The surface covered by our binder was mostly helical: a strip of hydrophobic side chains, edged with lysine and arginine, running out to the target's C terminus. It belonged to a Thermoproteus protein annotated as a bacterio-opsin activator, HTH domain protein.

Here is the target: MKFLRVRLRACDALPRDALAHLGFKIEGDRVRHVVLTPRGPVTVSKKCDECIFYKLISGSYVYGAPSIHNGVIKVVVADTRPARRILAEHRQQVISVERLRPASLVLTSKQREVLSAMASGGSISLIARASSRSKVAVYKLFRKTLKKVVELI

And here is the starting minibinder: NEEIRRKIKQIRELASSPDPDIEKIKRLAYQVLDLAENTYSDESFDDLTELGTILYKLLEKNQ

Predicted complex (target, then binder):
């Protein structure tokens, strides 16, 4: 099965200063988002009848948790005819569509975030402060993430 | 730790090849990660960061 990484414009209901997306739940015609802000986690519930995000998560197979950064929601969906139709119908909300290889799908968002922070040249102290974790916790997470990467190469 | 650094040097040299021996790189990488299991120093973190950079580049080539 093939997958698409889709970048969508986040709706105005989501906090502009969101640091991370912690999860979502579909509740009828509403989507409950839990996002991390500088003031802590907040829950946002919105009725999203015409929202591309709602249509994708309701009508397509979603792989992993979505992420949010700078007003952009990233989501991974199965590359199916219905999913592509939804993307075409809501083109104004779509920033980009990338086709993913299966190997890239086995890393979690958390594991990808740790690898990205490392690639940016962060020290263990800086990464620990930015993620509100101890140095030991960051080290253990990073080592565990690298063991996963070794499995995938 | 000199053993960790020596193994990372070997991994770096193998990964620089146009057709790297992935299985040997995997074995060496597991050995480094095992040696680093309970070492929580800035030096060990720097070593693992170098390893991660090499492995991440290899992973991107396969995508």
């Amino acid at each position: 099965m093939k997958f698409l990484r889709v970048r969508l414009r986040a709706c105005d209901a989501l906090p502009r200063d969101a640091l991370a997306h912690l999860g979502f739940k579909i509740e009828g015609d509403r989507v409950r988002h839990v996002v991390l802000t500088p003031r802590g986690p907040v829950t946002v519930s919105k009725k999203c009848d015409e929202c591309i995000f709602y249509k994708l998560i309701s009508g397509s197979y979603v792989y992993g948790a979505p992420s949010i950064h700078n007003g952009v929601i990233k989501v991974v969906v199965a590359d199916t005819r219905p999913a592509r139709r939804i993307l075409a119908e809501h083109r104004q909300q779509v920033i980009s569509v990338e086709r993913l290889r299966p190997a890239s799908l086995v890393l979690t968002s958390k594991q990808r975030e740790v690898l990205s922070a490392m690639a940016s040249g962060g020290s263990i102290s800086l990464i620990a402060r930015a993620s509100s974790r101890s140095k030991v916790a960051v080290y253990k997470l990073f080592r565990k993430t690298l063991k996963k990467v070794v499995e995938l190469i | 730790n000199e053993e960790i650094r020596r193994k990372i040097k070997q991994i770096r040299e193998l990964a620089s090849s146009p057709d790297p021996d992935i299985e040997k790189i995997k074995r060496l990488a597991y050995q480094v990660l095992d040696l680093a299991e309970n070492t929580y120093s800035d030096e060990s973190f720097d070593d693992l960061t170098e390893l991660g950079t090499i492995l991440y580049k290899l992973l991107e080539k396969n995508q």

Nobody measured binding here; every structure and outcome came from a prediction model. The binder had 63 residues, so any residue I number above 100 is the target's, and the rest are the binder's. Each mutant was built on the current lead, initially the starting design, and compared with it.

We began with Leu59→Tyr, in the binder's third helix, where leucine lay against the target's Leu152 and Ile153. With this mutation, predicted binding came out about equal, and the lead stayed. Tyrosine kept Leu152 and exchanged Ile153 for Leu107 and Val149, apparently an even trade.

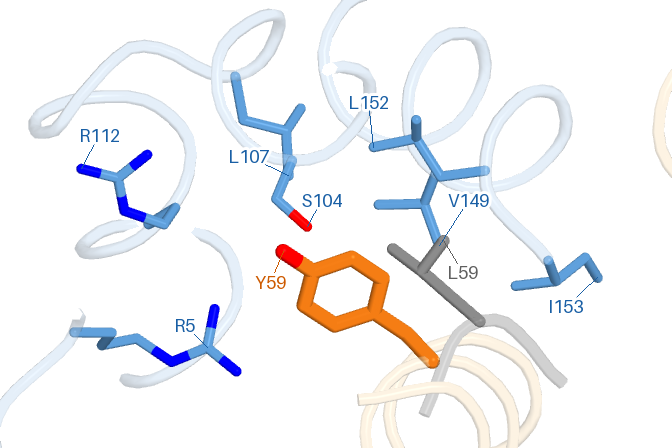
Leu59→Tyr near Leu107, Val149, Leu152 and Ile153, with the old side chain gray, the new one orange and target residues blue. These views use one predicted model apiece and draw its polar contacts as dashes; the text counts only contacts that most of the models share.

Asn62→Ala changed a residue that made a backbone hydrogen bond to Arg101. Following this mutation, the binder was predicted to bind more tightly, and it became the current lead. Alanine only brushed Leu152 and Ile153, but Leu51 and Leu55 now met Leu146, and Phe45 traded Ser123 for Lys135. Alanine favors helices and may have helped the third helix settle.

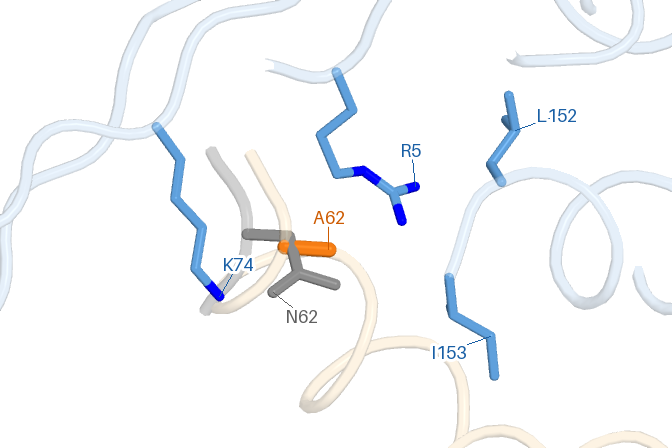
Asn62→Ala near Leu152 and Ile153, with the old binder laid onto the new pose.

Leu33→Lys fell in the second helix, where leucine rested on Leu146 and Lys147 and made a backbone hydrogen bond to Arg143. After this mutation, the binder was expected to bind far more loosely. No reliable pose emerged, but a positive charge would plausibly be unwelcome on a hydrophobic patch between basic residues.

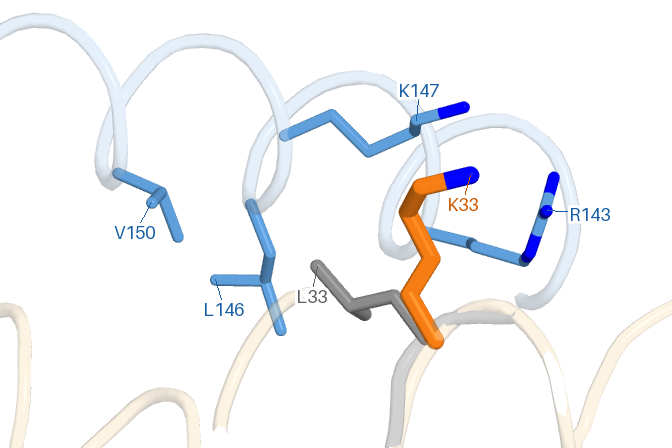
Leu33→Lys, overlaid on the earlier pose, near Arg143, Leu146 and Lys147.

The next mutant combined Lys26→Pro, Thr53→Tyr and Ala62→Gly. Lys26 had touched Val150 and Ile153, hydrogen-bonding to the latter's backbone; the other two only grazed the target. Within the binder, these changes decreased predicted affinity. Proline scarcely reached Val150, tyrosine and glycine made no lasting contact, and Ile22 lost Ile153. The missing hydrogen bond could have mattered, as could placing proline and glycine in helices.

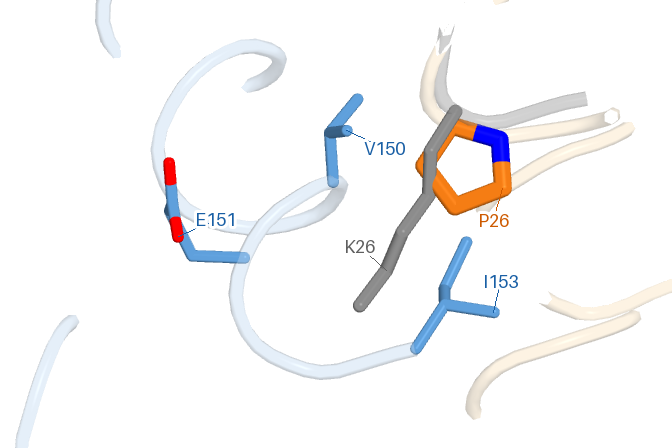
Lys26→Pro near Val150, Glu151 and Ile153.

Glu37→Asp came with Phe45→Val. The glutamate, in a loop, had formed a salt bridge with Arg143, while the ring touched Ile124, Lys135 and Tyr139. With this pair, modelled binding came out weaker. Aspartate left Arg143 for a backbone hydrogen bond to Tyr139, while Ala36 and Thr39 lost theirs. Valine missed Lys135, and Asp42 lost its salt bridge there. The shorter side chains seemed to have unsettled the region.

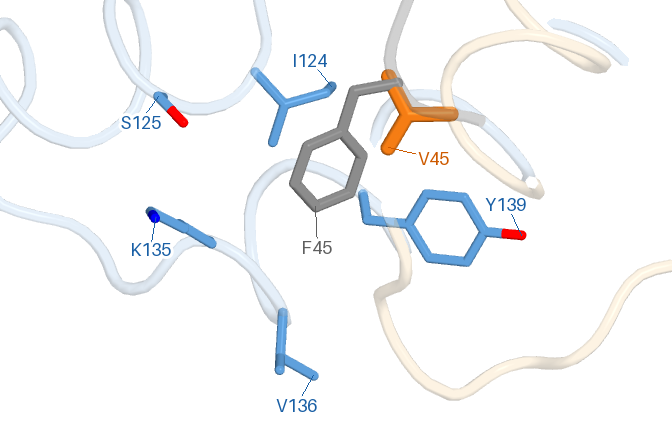
Phe45→Val near Ile124, Lys135 and Tyr139.

Asp19→Arg and Ala29→Ser changed a loop residue with no steady partner and an alanine just reaching Val150. Following these mutations, the binder was predicted to hold as tightly as the current lead, which we kept. Serine sat against Val150 and arginine stayed clear, so the charge reversal probably lay too far away to matter.

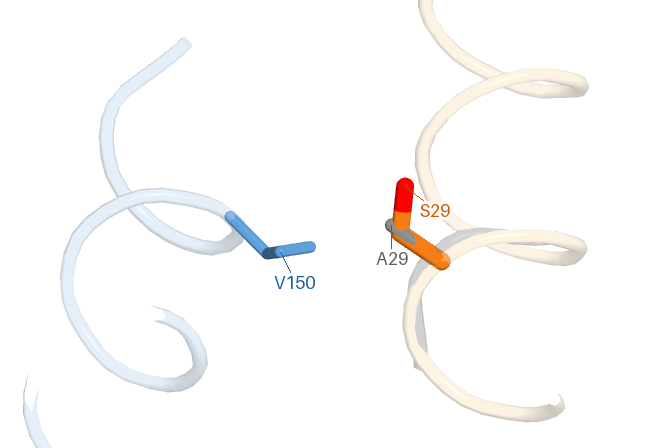
Ala29→Ser beside Val150.

Then came Lys26→Met, Glu37→Asp and Lys61→Glu. Lys26 had held Val150 and Ile153, Glu37 had paired with Arg143, and Lys61 had no regular contact. After these mutations, the expectation was much looser binding. The binder could not be placed with confidence, so no contacts were available to explain why.

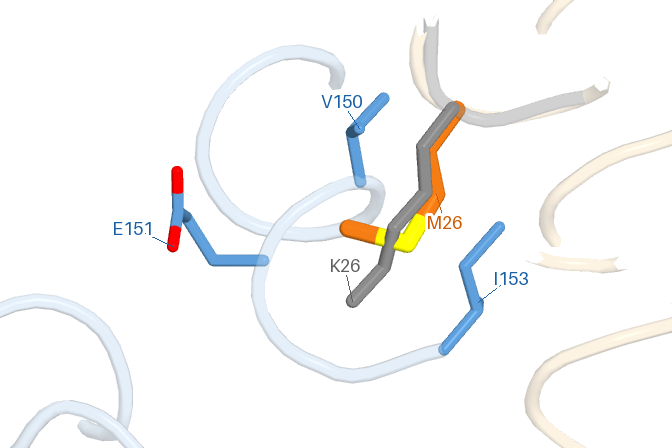
Lys26→Met, overlaid on the earlier pose, near Val150 and Ile153.

Leu33→Phe and Leu55→Arg replaced leucines that shared Leu146, with Leu55 also touching Val150. Together, the changes sharply decreased computed affinity and left the pose uncertain. A rigid ring might have fitted poorly, or arginine might have brought charge into a hydrophobic seam.

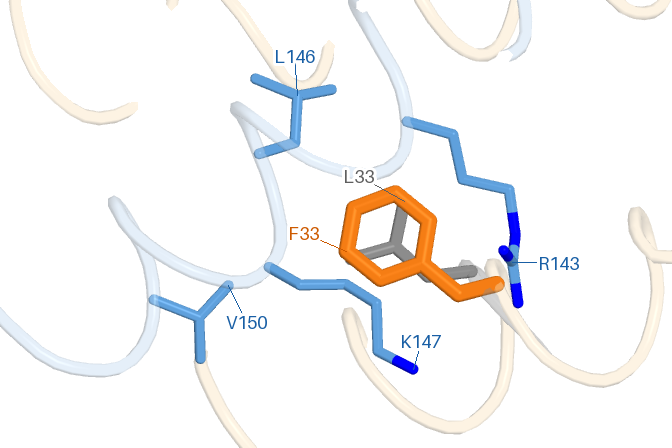
Leu33→Phe, overlaid on the earlier pose, near Leu146, Lys147 and Val150.

Another mutant carried Ala29→Val, Asp34→Glu and Leu48→Met. Ala29 had skimmed Val150, Asp34 had skimmed Arg143 and Lys147, and Leu48 lay on Tyr139 and Phe142. With these mutations, predicted binding came out level with the current lead, and none was kept. Valine met Val150, glutamate made no steady contact, and the binder's tail gained Pro102, Ala103 and Ile153. Methionine retained both aromatic partners, suggesting that a flexible hydrophobic chain could stand in for Leu48.

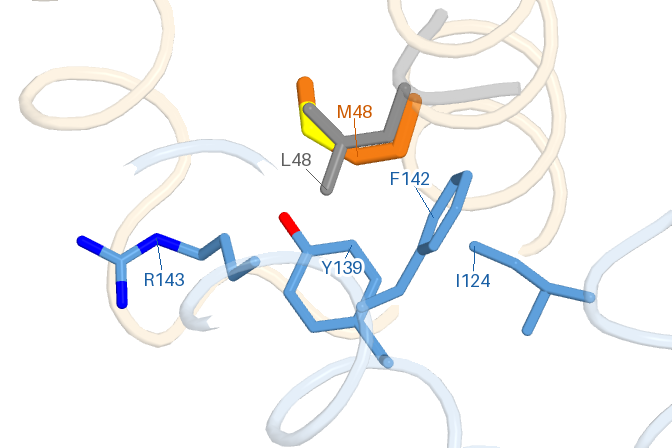
Leu48→Met near Tyr139 and Phe142.

Next were Tyr30→Asn, Phe45→Tyr and Thr49→Glu. Tyr30 had touched Val150 and hydrogen-bonded to Glu151, Phe45 sat among Ile124, Lys135 and Tyr139, and Thr49 hardly reached the surface around Met118 and Ile124. Following these mutations, the binder was expected to bind more tightly, and all three entered the current lead.

Asparagine gave up most of its predecessor's contact, and Tyr45 kept the same partners. Glu49 lay along Met118, Ser123 and Ile124 and hydrogen-bonded to the Ile124 backbone. Elsewhere, Asp34 paired with Lys147 and Leu48 reached Leu146. A carboxylate long enough to reach a backbone amide was an attractive explanation, although this mutant did not isolate it.

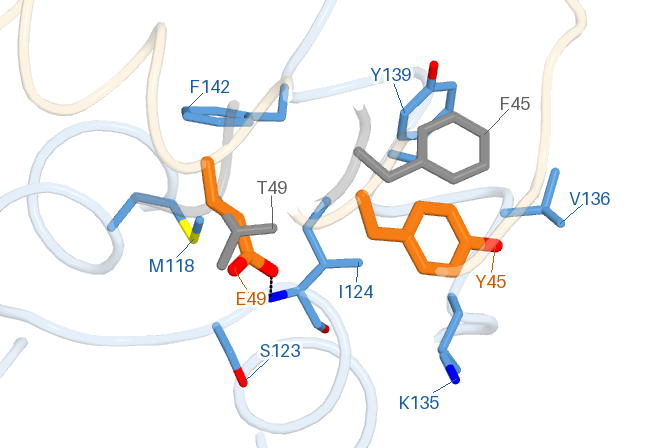
Phe45→Tyr and Thr49→Glu near Met118, Ser123, Ile124, Lys135 and Tyr139.

Ser44→Leu and Glu49→Phe replaced a serine resting on Tyr139 and that same glutamate. After these mutations, the modelled binder held more loosely. Leucine still touched Tyr139, but phenylalanine kept only Met118, and Tyr40 shifted from Val136 and Lys140 to Ile124. Hydrophobic bulk apparently could not replace the hydrogen bond, though Leu44 may have contributed.

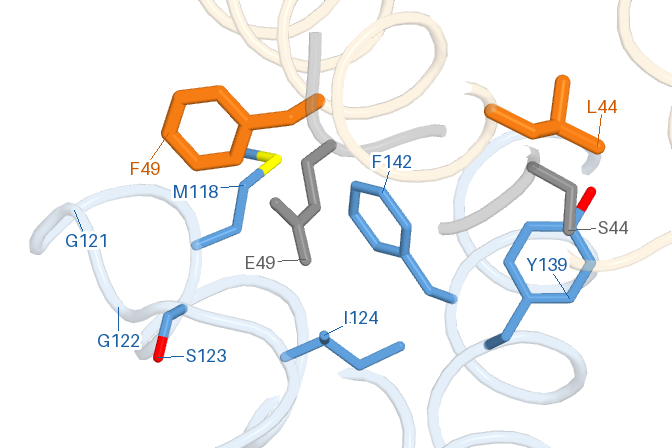
Glu49→Phe and Ser44→Leu near Met118, Ile124 and Tyr139.

Lys26→Ser and Leu48→Phe changed the lysine at the target's C terminus and a leucine now touching Tyr139, Phe142, Arg143 and Leu146. Within the binder, this pair lowered predicted affinity. Phenylalanine kept those partners, but serine lost the hydrogen bond to Ile153, Ser44 left Tyr139, and Leu55 left Val150. Serine may have been too short, or the ring may have pried its neighbors away.

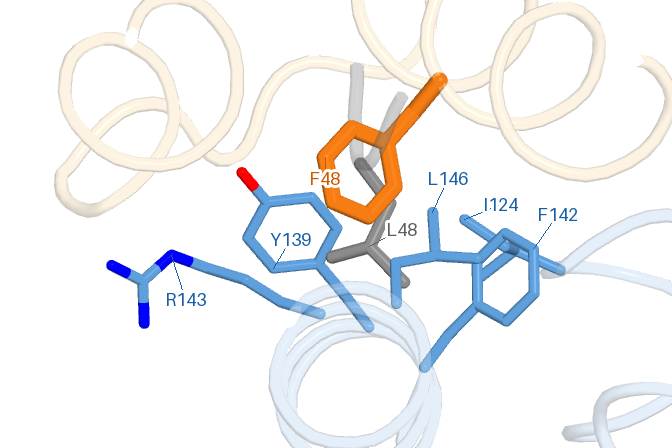
Leu48→Phe near Tyr139, Phe142, Arg143 and Leu146.

Leu33→Gln returned us to the leucine on Leu146 and Lys147. With this single mutation, computed binding came out far weaker. Glutamine kept the same partners, yet Asp34 lost Lys147, Ser44 lost Tyr139 and Leu48 lost Leu146. Touching the same residues was not enough, probably because burying a polar amide costs it favorable interactions with water.

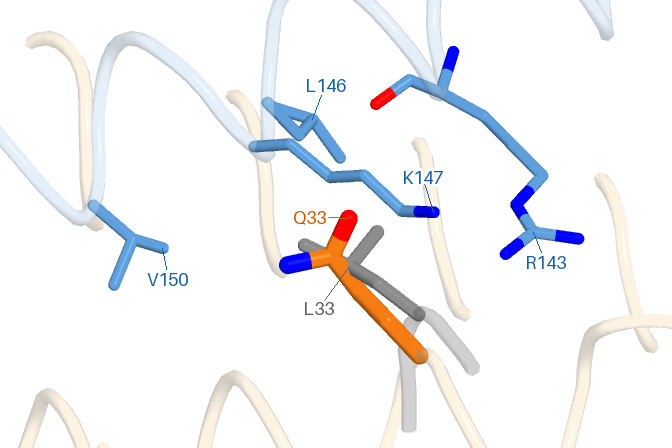
Leu33→Gln near Arg143, Leu146 and Lys147.

Tyr40→His, Leu51→Tyr and Glu60→Asp came together. Tyr40 had covered Val136, Tyr139 and Lys140, Leu51 touched Leu146, and Glu60 had no stable partner. Following these mutations, the binder was predicted to bind much less tightly. Without a trustworthy pose, I could only suspect the smaller, more polar ring at 40 or crowding at 51.

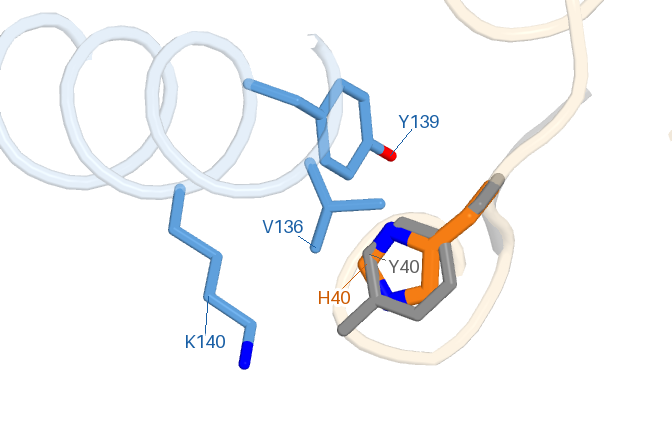
Tyr40→His near Val136, Tyr139 and Lys140.

We then had Ile25→Phe, Asp42→Ile and Leu48→Trp. Ile25 had grazed Ile153, Asp42 formed a salt bridge with Lys135, and Leu48 sat mid-interface by Phe142. After these mutations, far looser binding was predicted, with no dependable placement. Isoleucine could not form the salt bridge, and tryptophan may have been too large.

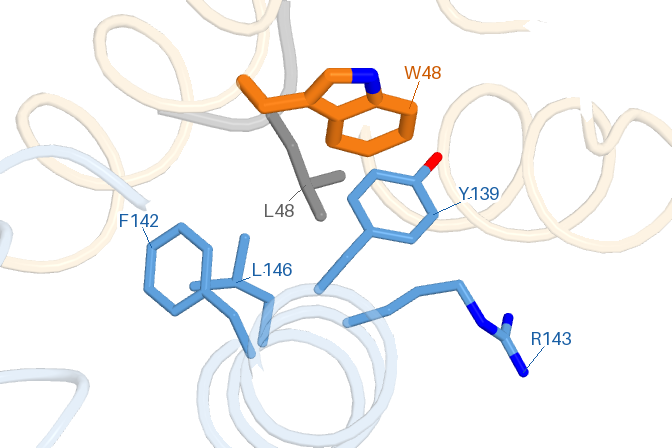
Leu48→Trp, overlaid on the earlier pose, near Tyr139, Phe142 and Leu146.

Lys26→Arg, Leu33→Trp and Gln63→Asp altered the lysine on Val150 and Ile153, the leucine on Leu146 and Lys147, and an unengaged terminal residue. These changes greatly decreased modelled affinity. Arginine hydrogen-bonded to the backbones of Val150 and Ile153, and aspartate paired with Arg101. However, Trp33 lacked the backbone bond to Arg143, Glu37 also left Arg143, and Asp34 lost Lys147. The large indole had perhaps displaced its neighbors.

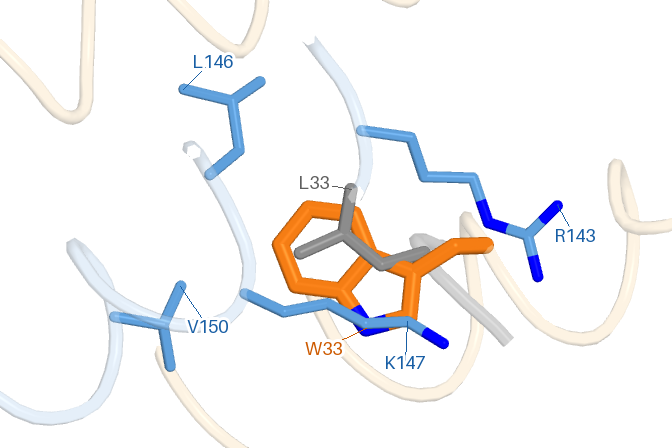
Leu33→Trp near Arg143, Leu146, Lys147 and Val150.

Glu37→Lys came with Thr53→Arg. By now Glu37 leaned on Arg143 without a salt bridge, and Thr53 made no steady contact. With these mutations, predicted binding came out stronger, and this mutant became the current lead. Lysine still lay against Arg143, while arginine only brushed Met118 and Gly122. The contacts did not explain the gain.

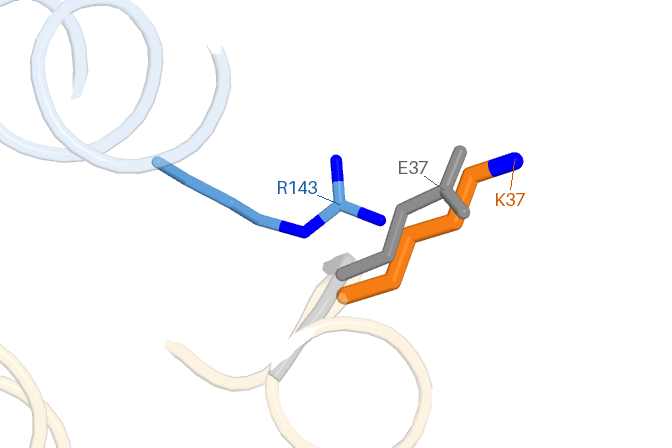
Glu37→Lys beside Arg143.

Glu49→Leu and Leu59→Ile replaced the glutamate bonded to Ile124 and a leucine nestled among Ala103, Val149, Leu152 and Ile153. Following these mutations, the binder was expected to bind far less tightly. Leu49 touched Met118 and Phe142 but made no hydrogen bond, Ile59 kept only Ile153, and Leu48, Leu55 and Leu58 each lost packing. Either mutation could have loosened the third helix.

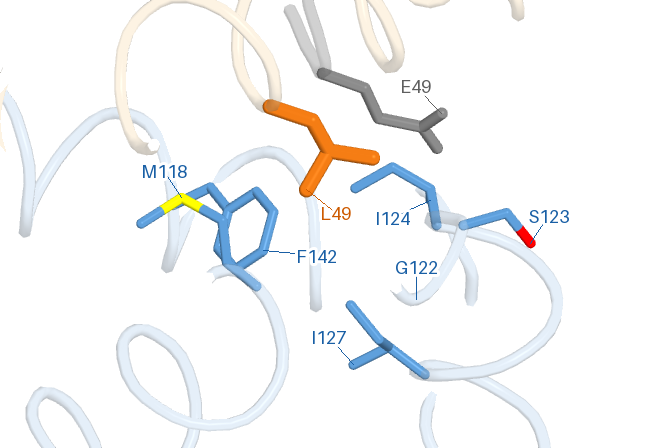
Glu49→Leu near Met118, Ile124 and Phe142.

Ala29→Val, Leu33→Met and Leu59→Phe changed the alanine near Val150, the leucine on Leu146 and Lys147, and the leucine by Leu152. After these mutations, the modelled binder held much more loosely. Valine met Val150 and phenylalanine added Leu107, but methionine shifted from Leu146 to Arg143, and Leu51 also lost Leu146. Since Val29 and an aromatic ring at 59 had been tolerated earlier, methionine was the likeliest cause.

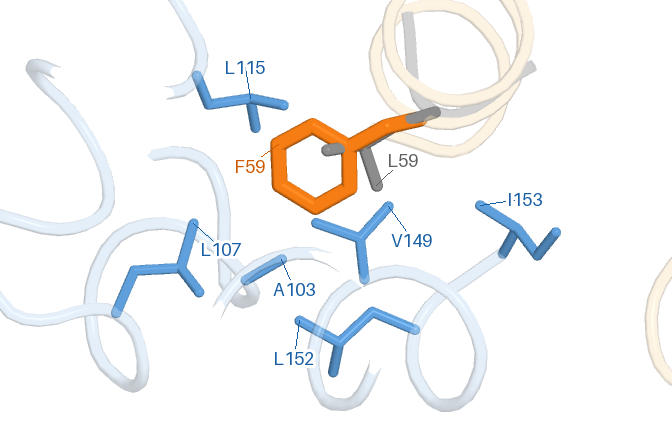
Leu59→Phe near Ala103, Leu107, Val149, Leu152 and Ile153.

The best design overall therefore carried Tyr30→Asn, Glu37→Lys, Phe45→Tyr, Thr49→Glu, Thr53→Arg and Asn62→Ala. It was predicted to bind far better than the start, with a confidently modelled interface.

Here is its sequence: NEEIRRKIKQIRELASSPDPDIEKIKRLANQVLDLAKNTYSDESYDDLEELGRILYKLLEKAQ

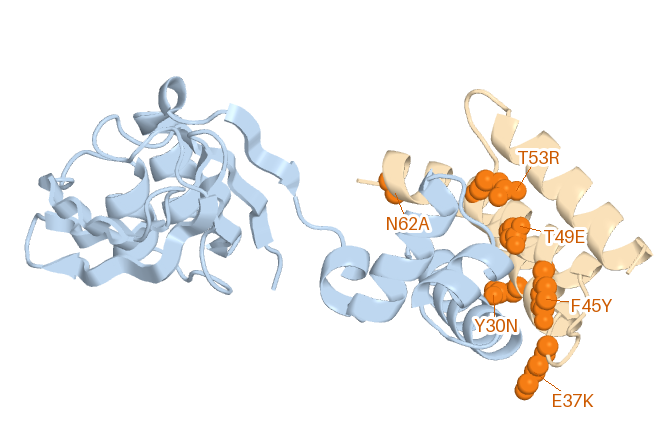
The final complex, with the target pale blue, the binder pale orange and side chains that differ from the start as orange spheres.

So what did this target want from a binder? The predictions favored a leucine core, with binder positions 33, 48, 51 and 55 gathered around the target's Leu146. Position 33 looked strictest: lysine and glutamine each did great harm alone, and every combination containing phenylalanine, tryptophan or methionine there fared very poorly. Position 48 tolerated methionine, while aromatic rings appeared there only in losing combinations. Position 59 had room for tyrosine.

Around that core, the predictions favored aromatic rings at 40 and 45 against Tyr139, and polar anchors: Lys26 on the backbone of Ile153, Asp42 opposite Lys135, and Glu49 on the backbone of Ile124. Those preferences came from combined mutations and were less certain than the benefit of alanine at 62, which was tested alone. The things to avoid were charge, polarity or extra bulk in the core, and hydrophobic replacements for the polar anchors at its rim.